# Shaping a minibinder for gp17

The target was tail completion protein gp17 from Dialister invisus.

Target sequence: MALKIPFNAVQKALYELLSKGQTVPVTEHIPTGQEEFPYIWIGASNDVPENDNKTNDIHLLTQEIDLWSDQGGTLEINNIMNDVIFLVTHYKLRMPGYHVINTEVVSVASNGELYQDGFTAYHGKIILHFEIQQEVK

Starting binder sequence: ERRLSEYDLDDPEDRIAYAAAVMALYKLQGEGYQADNFMESLERNKPPEFVAEVKRRLKELMKSQ

Co-folded model of the target and the binder:
Amino acid sequence: MALKIPFNAVQKALYELLSKGQTVPVTEHIPTGQEEFPYIWIGASNDVPENDNKTNDIHLLTQEIDLWSDQGGTLEINNIMNDVIFLVTHYKLRMPGYHVINTEVVSVASNGELYQDGFTAYHGKIILHFEIQQEVK
Amino acid sequence: ERRLSEYDLDDPEDRIAYAAAVMALYKLQGEGYQADNFMESLERNKPPEFVAEVKRRLKELMKSQ
């Protein structure tokens, strides 16, 4: 059985979890600037193979989630980030052929953004690490 | 009483119950504005029949308190 890096499986499972467990729209497509706030973007993911590679069936993935909000100062963006963090830490991603060993919230941050027309918004970033074992059948 | 993490989000009935439970928890913790924001987002982004059932269940949860 060949090892497959589960980029698509992680993004699909995360999309489904967030769409089912909270109310803010989720997209997997790169934002165009036309999106209505608030929204969540499942951003870039990267694989960081284990150094020891003893089994060659374990993947360490870094996944970014980006969020935008334009209401309530930081209140709305913080509430959305807390909902996302709760979901990813209390529910295991459902990925056929893989088992999530561990989920770690690596960083959580938000910044205010000022646009040329005087419009302001908040951009949140959540960085996750997933430790994922590929199932061997 | 169910903890929020005990809902099965693959079950459509549990998704409704989860949404109502989240808002009920916000209200009981004195964070009613967060429940209001959640409801507004629900109204914008979910089908009307889902929203109506969530509202109905939220009322039942708040009455049983």

Every structure and outcome here was computed, and none rests on a binding measurement.

## 1. Q34R

Let's begin in the binder's second helix, where Gln34 lay against the target's Asn79. With Q34R, predicted affinity fell, and the binder could no longer be placed reliably. Arginine is longer and charged, and may have fitted this spot poorly. The starting sequence remained the best design so far.

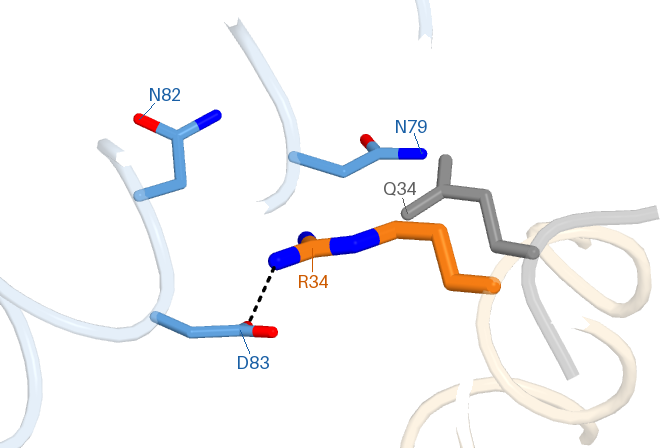
Q34R beside target Asn79, Asn82 and Asp83, with the old side chain gray, the new one orange and target residues blue. Only one of the repeated predictions is pictured each time, with dashes for its possible hydrogen bonds; some don't hold up in repeat predictions, and the text doesn't count them.

## 2. Q29R and N37F

Next came Q29R in the first helix and N37F in the second. Gln29 had no lasting contact, while Asn37 only grazed the target's Asn79. Predicted affinity rose, and both changes were kept.

Arg29 made no consistent contact, but Phe37 settled against target Val24, Glu76, Asn79 and Ile80. Binder Gln34 gained a hydrogen bond to the Asn79 backbone, while binder Asp10 stopped leaning on target Arg94. A ring covering nonpolar surface is a plausible explanation, though the changes were never separated.

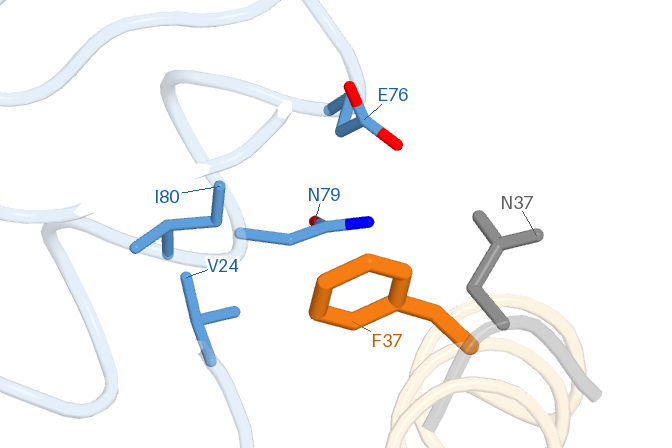
N37F with target Val24, Glu76, Asn79 and Ile80.

## 3. R44K

Arg44, in the second helix, formed a salt bridge with target Glu36. R44K left predicted affinity about level and was not adopted. The lysine merely brushed the target's Phe37 and Pro38, so that bridge probably contributed little.

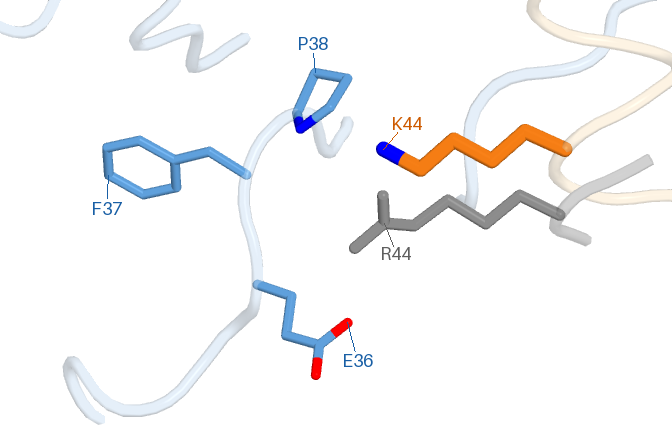
R44K with target Glu36, Phe37 and Pro38.

## 4. Y7M

In the binder's opening loop, Tyr7 hydrogen-bonded through its backbone to target Tyr91. After Y7M, predicted affinity hardly moved. Methionine only skimmed Tyr91 and binder Ser5 left target His90, but binder Leu4 and Val22 picked up contacts with His90 and Phe86, respectively. Gains and losses may have balanced. Tyr7 stayed.

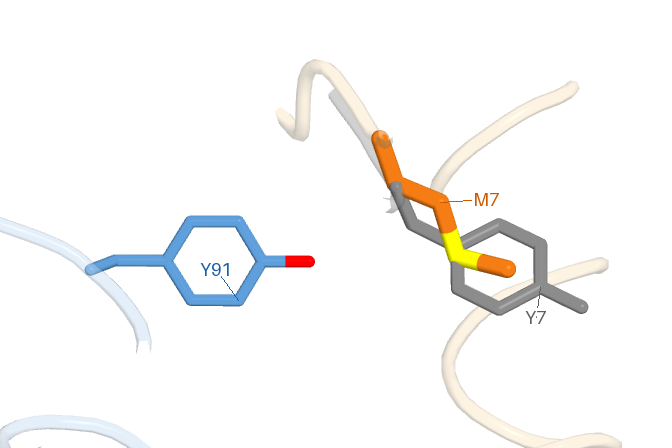
Y7M beside target Tyr91.

## 5. L4S and Q34E

Leu4, in the same loop, rested on target Phe86 and made a backbone hydrogen bond to Tyr91. Gln34 lay against target Asn79 and bonded to its backbone. Pairing L4S with Q34E lowered predicted affinity, and both were dropped.

No dependable binding position emerged. Serine offers little nonpolar surface, and glutamate cannot donate hydrogen bonds as glutamine does, so either could have been responsible.

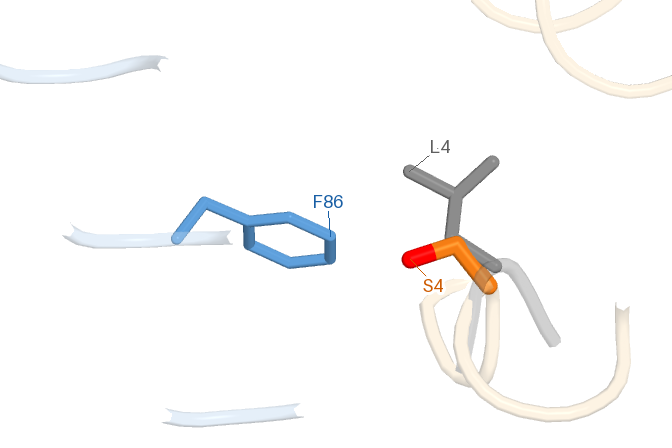
L4S beside target Phe86.

## 6. L42Y

Leu42 in the second helix sat against Thr23, part of a target loop. With L42Y, predicted affinity fell sharply, and the placement of the binder became uncertain. Perhaps the larger ring crowded that loop or disturbed the binder's own packing. Leucine was retained.

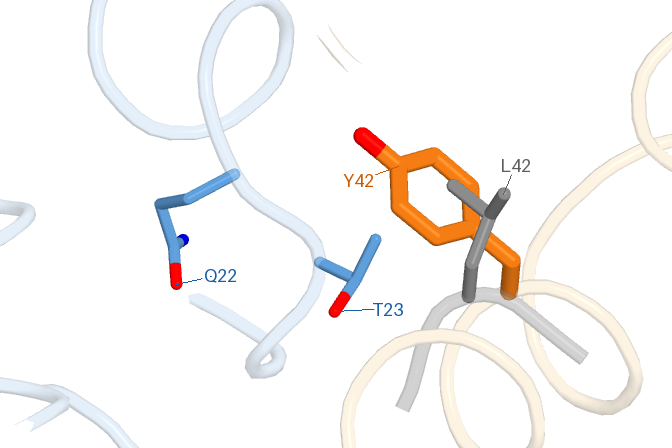
L42Y with target Gln22 and Thr23.

## 7. F38V

One helical turn earlier, Phe38 also leaned on target Thr23. F38V brought a steep fall in predicted affinity, leaving no convincing complex, and was discarded. Valine is nonpolar too, but it is much smaller and less comfortable in a helix. It may have left a gap that the ring had filled.

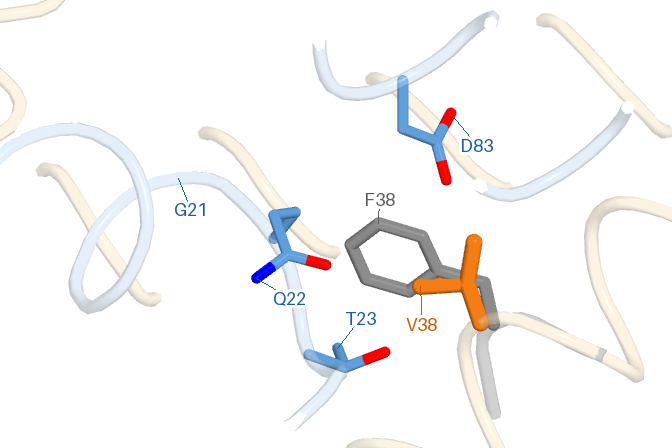
F38V, overlaid on the earlier design's position, with target Gly21, Gln22, Thr23 and Asp83.

## 8. Y18F

Now to the first helix, where Tyr18 lay against target Gly21, Phe86 and Leu87. Y18F removed just its hydroxyl group. Predicted affinity rose substantially, making this the best design so far.

Phe18 touched Gly21, Leu87 and Tyr91. Burying a hydroxyl without a partner is costly, so a plain ring probably suited this largely nonpolar patch better.

The opening loop also rearranged. Binder Leu4 gave up its backbone bond to Tyr91 and reached His90, while Ser5 traded packing on His90 for hydrogen bonds to the backbones of target His90 and Lys92. Binder Asp10 lost its salt bridge to target Arg94.

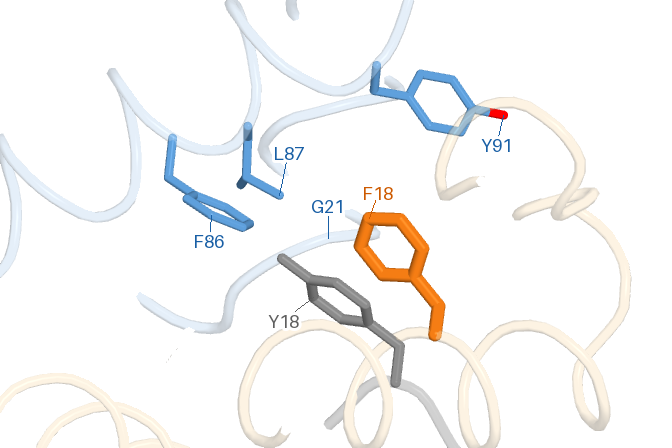
Y18F with target Gly21, Phe86, Leu87 and Tyr91.

## 9. D8Y

Asp8 in the opening loop now made only glancing contact with target Arg94. Under D8Y, predicted affinity dropped heavily, and no reliable arrangement was found. So light a contact does not explain the loss. Aspartate may have shaped the loop or offered favorable charge near Arg94, and it was kept.

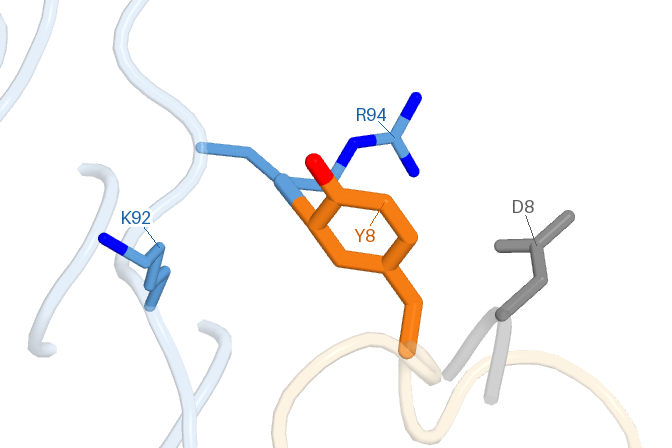
D8Y with target Lys92 and Arg94.

## 10. S5Y

Ser5 hydrogen-bonded to the backbones of target His90 and Lys92, and through its own backbone to Arg94. S5Y sent predicted affinity far down and was rejected.

Tyrosine only grazed His90 and Tyr91. Although binder Leu42 regained target Thr23, binder Arg29 lost a contact it had acquired with Phe86, and Gln34 lost hydrogen bonds to Asn79 and Asn82. The ring was probably too bulky for a loop lying this close to the target.

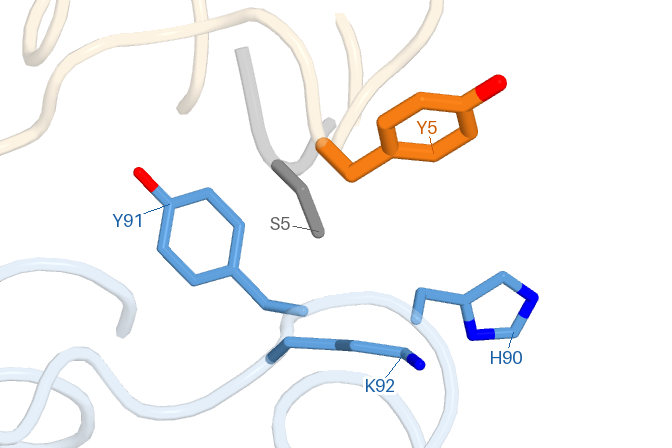
S5Y with target His90, Tyr91 and Lys92.

## 11. Q34S

By this point, binder Gln34 hydrogen-bonded to target Asn82, Asp83 and the backbone of Asn79. Predicted affinity fell with Q34S, so glutamine stayed. Serine held only Asn82, and binder Ser5 lost its bond to the target's His90 backbone. The shorter side chain apparently could not span the same partners.

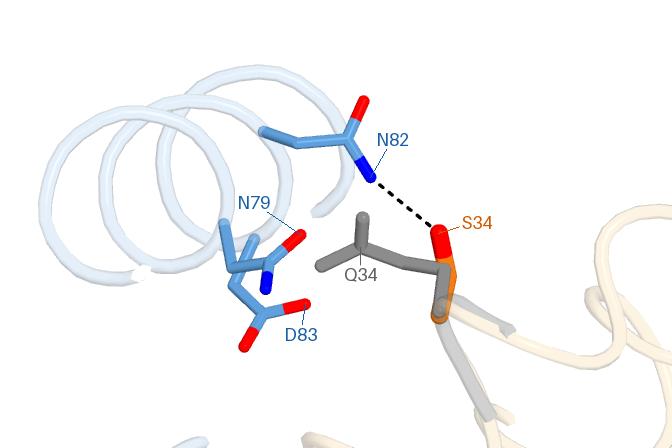
Q34S with target Asn79, Asn82 and Asp83.

## 12. E6R

Back in the opening loop, Glu6 just brushed target Arg94. Reversing its charge with E6R caused a large fall in predicted affinity, with no trustworthy placement. The slight contact tells us little, but losing a negative charge near the target's Lys92 and Arg94 may have mattered. Glu6 remained.

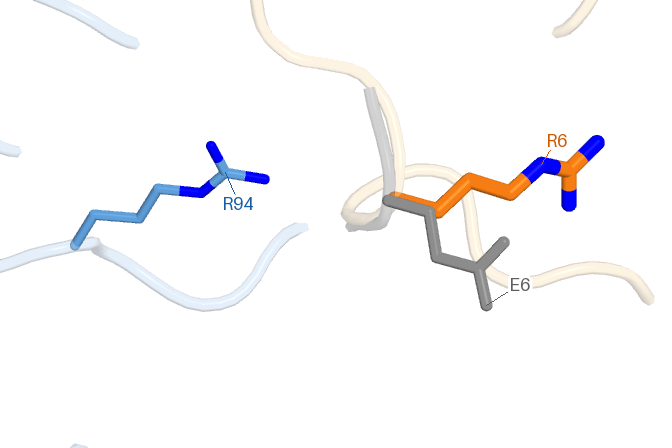
E6R, overlaid on the earlier design's position, beside target Arg94.

## 13. E6L and R29K

This design combined E6L, at that same light contact with Arg94, and R29K, where binder Arg29 rested on target Phe86. Predicted affinity fell a long way, and neither change was kept.

Neither new residue held a consistent contact. Binder Ser5 and Tyr7 lost hydrogen bonds to target His90 and Arg94, respectively, and binder Phe37 left Asp83. The missing negative charge could again have contributed, as could the loss of arginine's flat end against Phe86.

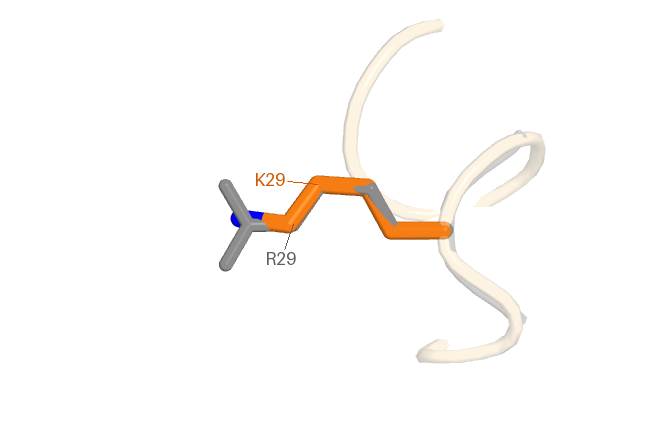
R29K, with the old binder overlaid on the new position and no target residue near enough to draw.

## 14. D8L and F37Y

Binder Asp8 lightly touched target Arg94, while binder Phe37 lay across Asn79, Ile80 and Asp83. With D8L and F37Y together, predicted affinity plunged, and no credible complex formed. Both were set aside.

Replacing Asp8 had already been costly by itself, so we cannot tell whether the added hydroxyl at position 37 did any harm.

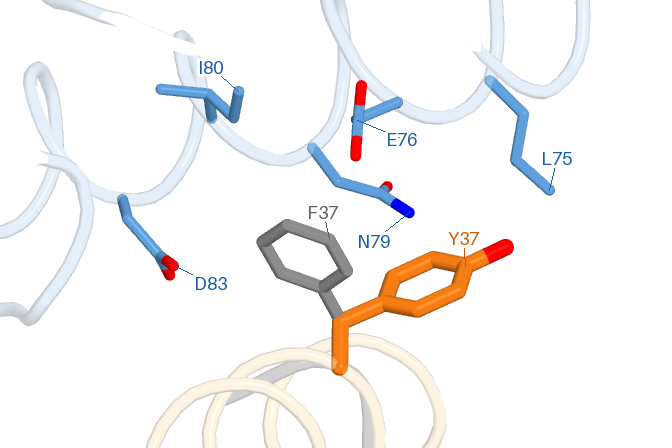
F37Y, overlaid on the earlier design's position, with target Leu75, Glu76, Asn79, Ile80 and Asp83.

## 15. Y26V

Tyr26 in the first helix hydrogen-bonded to target Asp83 and lay against Phe86. Y26V cut predicted affinity severely, leaving the binder without a secure position, and was dropped. Valine likely failed to replace either the ring or the hydroxyl. Unlike the earlier Tyr18, this tyrosine had a polar partner.

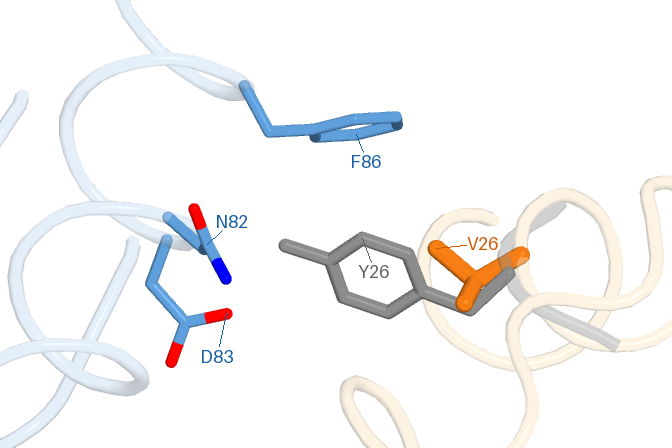
Y26V, overlaid on the earlier design's position, with target Asn82, Asp83 and Phe86.

## 16. N45R

At the end of the second helix, Asn45 touched and hydrogen-bonded to target Thr23. Predicted affinity rose with N45R, which joined the best design so far.

Arginine preserved both interactions and extended onto target Val24. Next door, binder Arg44 gained a salt bridge to target Glu76. The longer side chain probably helped by covering more surface while keeping a hydrogen bond donor.

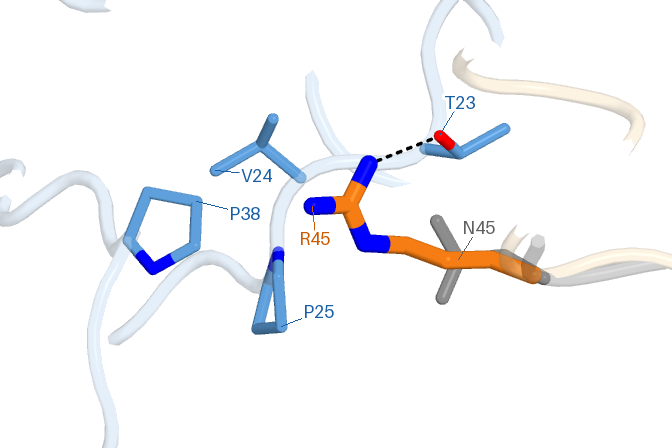
N45R with target Thr23, Val24, Pro25 and Pro38.

## 17. Q34T

We return to binder Gln34, still bonded to target Asn79, Asn82 and Asp83. Q34T produced a large drop in predicted affinity and was not carried forward.

Threonine scarcely reached Asp83, and the binder shifted. Its Phe37 lost Asp83, and its Arg15 moved away from the like-charged target Lys20. Threonine is short, like serine, and its branching may also have strained the helix.

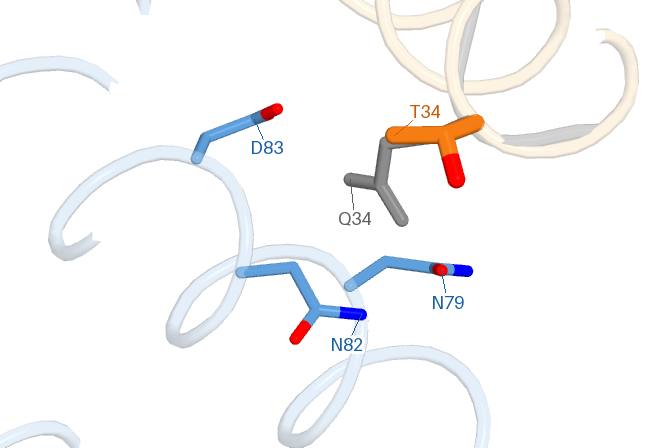
Q34T with target Asn79, Asn82 and Asp83.

## 18. S5D and S64A

Ser5 still bonded to target His90, Lys92 and Arg94, while Ser64 in the third helix had no regular contact. S5D with S64A left predicted affinity essentially unchanged, and both serines stayed.

Asp5 kept the backbone bond to Arg94 and rested on Tyr91, while Ala64 made no lasting contact. Serine's other hydrogen bonds thus seemed replaceable, suggesting that small size mattered more at position 5.

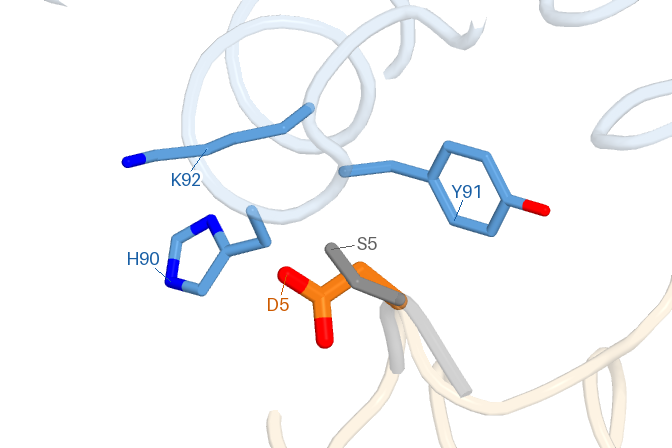
S5D with target His90, Tyr91 and Lys92.

## 19. S41N

Ser41 in the second helix used its backbone to hydrogen-bond to target Thr23. Predicted affinity held steady with S41N, which was not adopted. Asparagine made the same bond, and binder Gln34 added packing against target Asn79. A backbone interaction presumably depended little on this side chain.

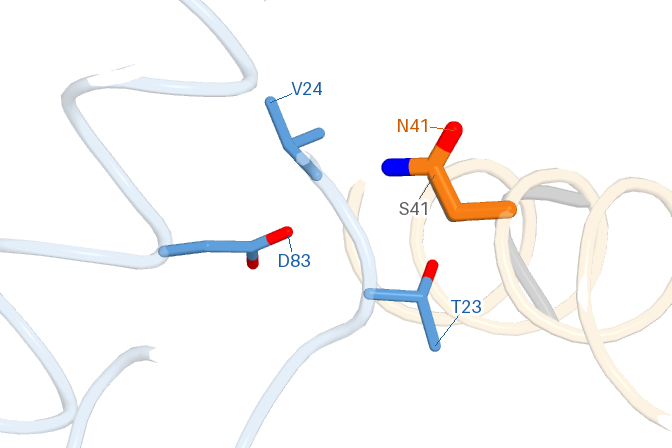
S41N with target Thr23, Val24 and Asp83.

## What this target wants

The best design overall carried Y18F, Q29R, N37F and N45R. Its predicted affinity was far above that of the start, and its interface was modelled with confidence.

Final binder sequence: ERRLSEYDLDDPEDRIAFAAAVMALYKLRGEGYQADFFMESLERRKPPEFVAEVKRRLKELMKSQ

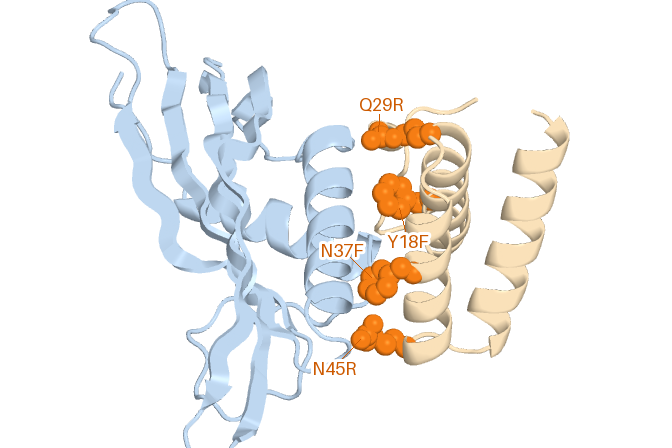
The whole final complex, with the target pale blue, the binder pale orange and side chains that differ from the start as orange spheres.

The predictions favored aromatic rings matched to their surroundings. Binder position 18 preferred phenylalanine against target Gly21, Leu87 and Tyr91, while Tyr26 paired its hydroxyl with Asp83 and its ring with Phe86. That phenylalanine was also covered by binder Leu4, Val22, Leu25 and Arg29. Binder Phe38 lay against target Gln22 and Asp83, and binder Phe37, introduced together with Arg29, covered Asn79, Ile80 and Asp83.

Among polar positions, the predictions favored glutamine at 34, reaching target Asn79, Asn82 and Asp83, and arginine at 45, along Thr23 and Val24. In the opening loop, they favored a small residue at 5 and the acidic Glu6 and Asp8 near target Arg94. Positions 7, 41 and 44 tolerated the replacements tried.

They argued against shrinking the rings at 26 and 38, putting tyrosine at 5 or 42, and replacing Gln34 with shorter or charged residues. Even faint contacts deserved caution, since changing Glu6 or Asp8 alone sharply lowered predicted affinity.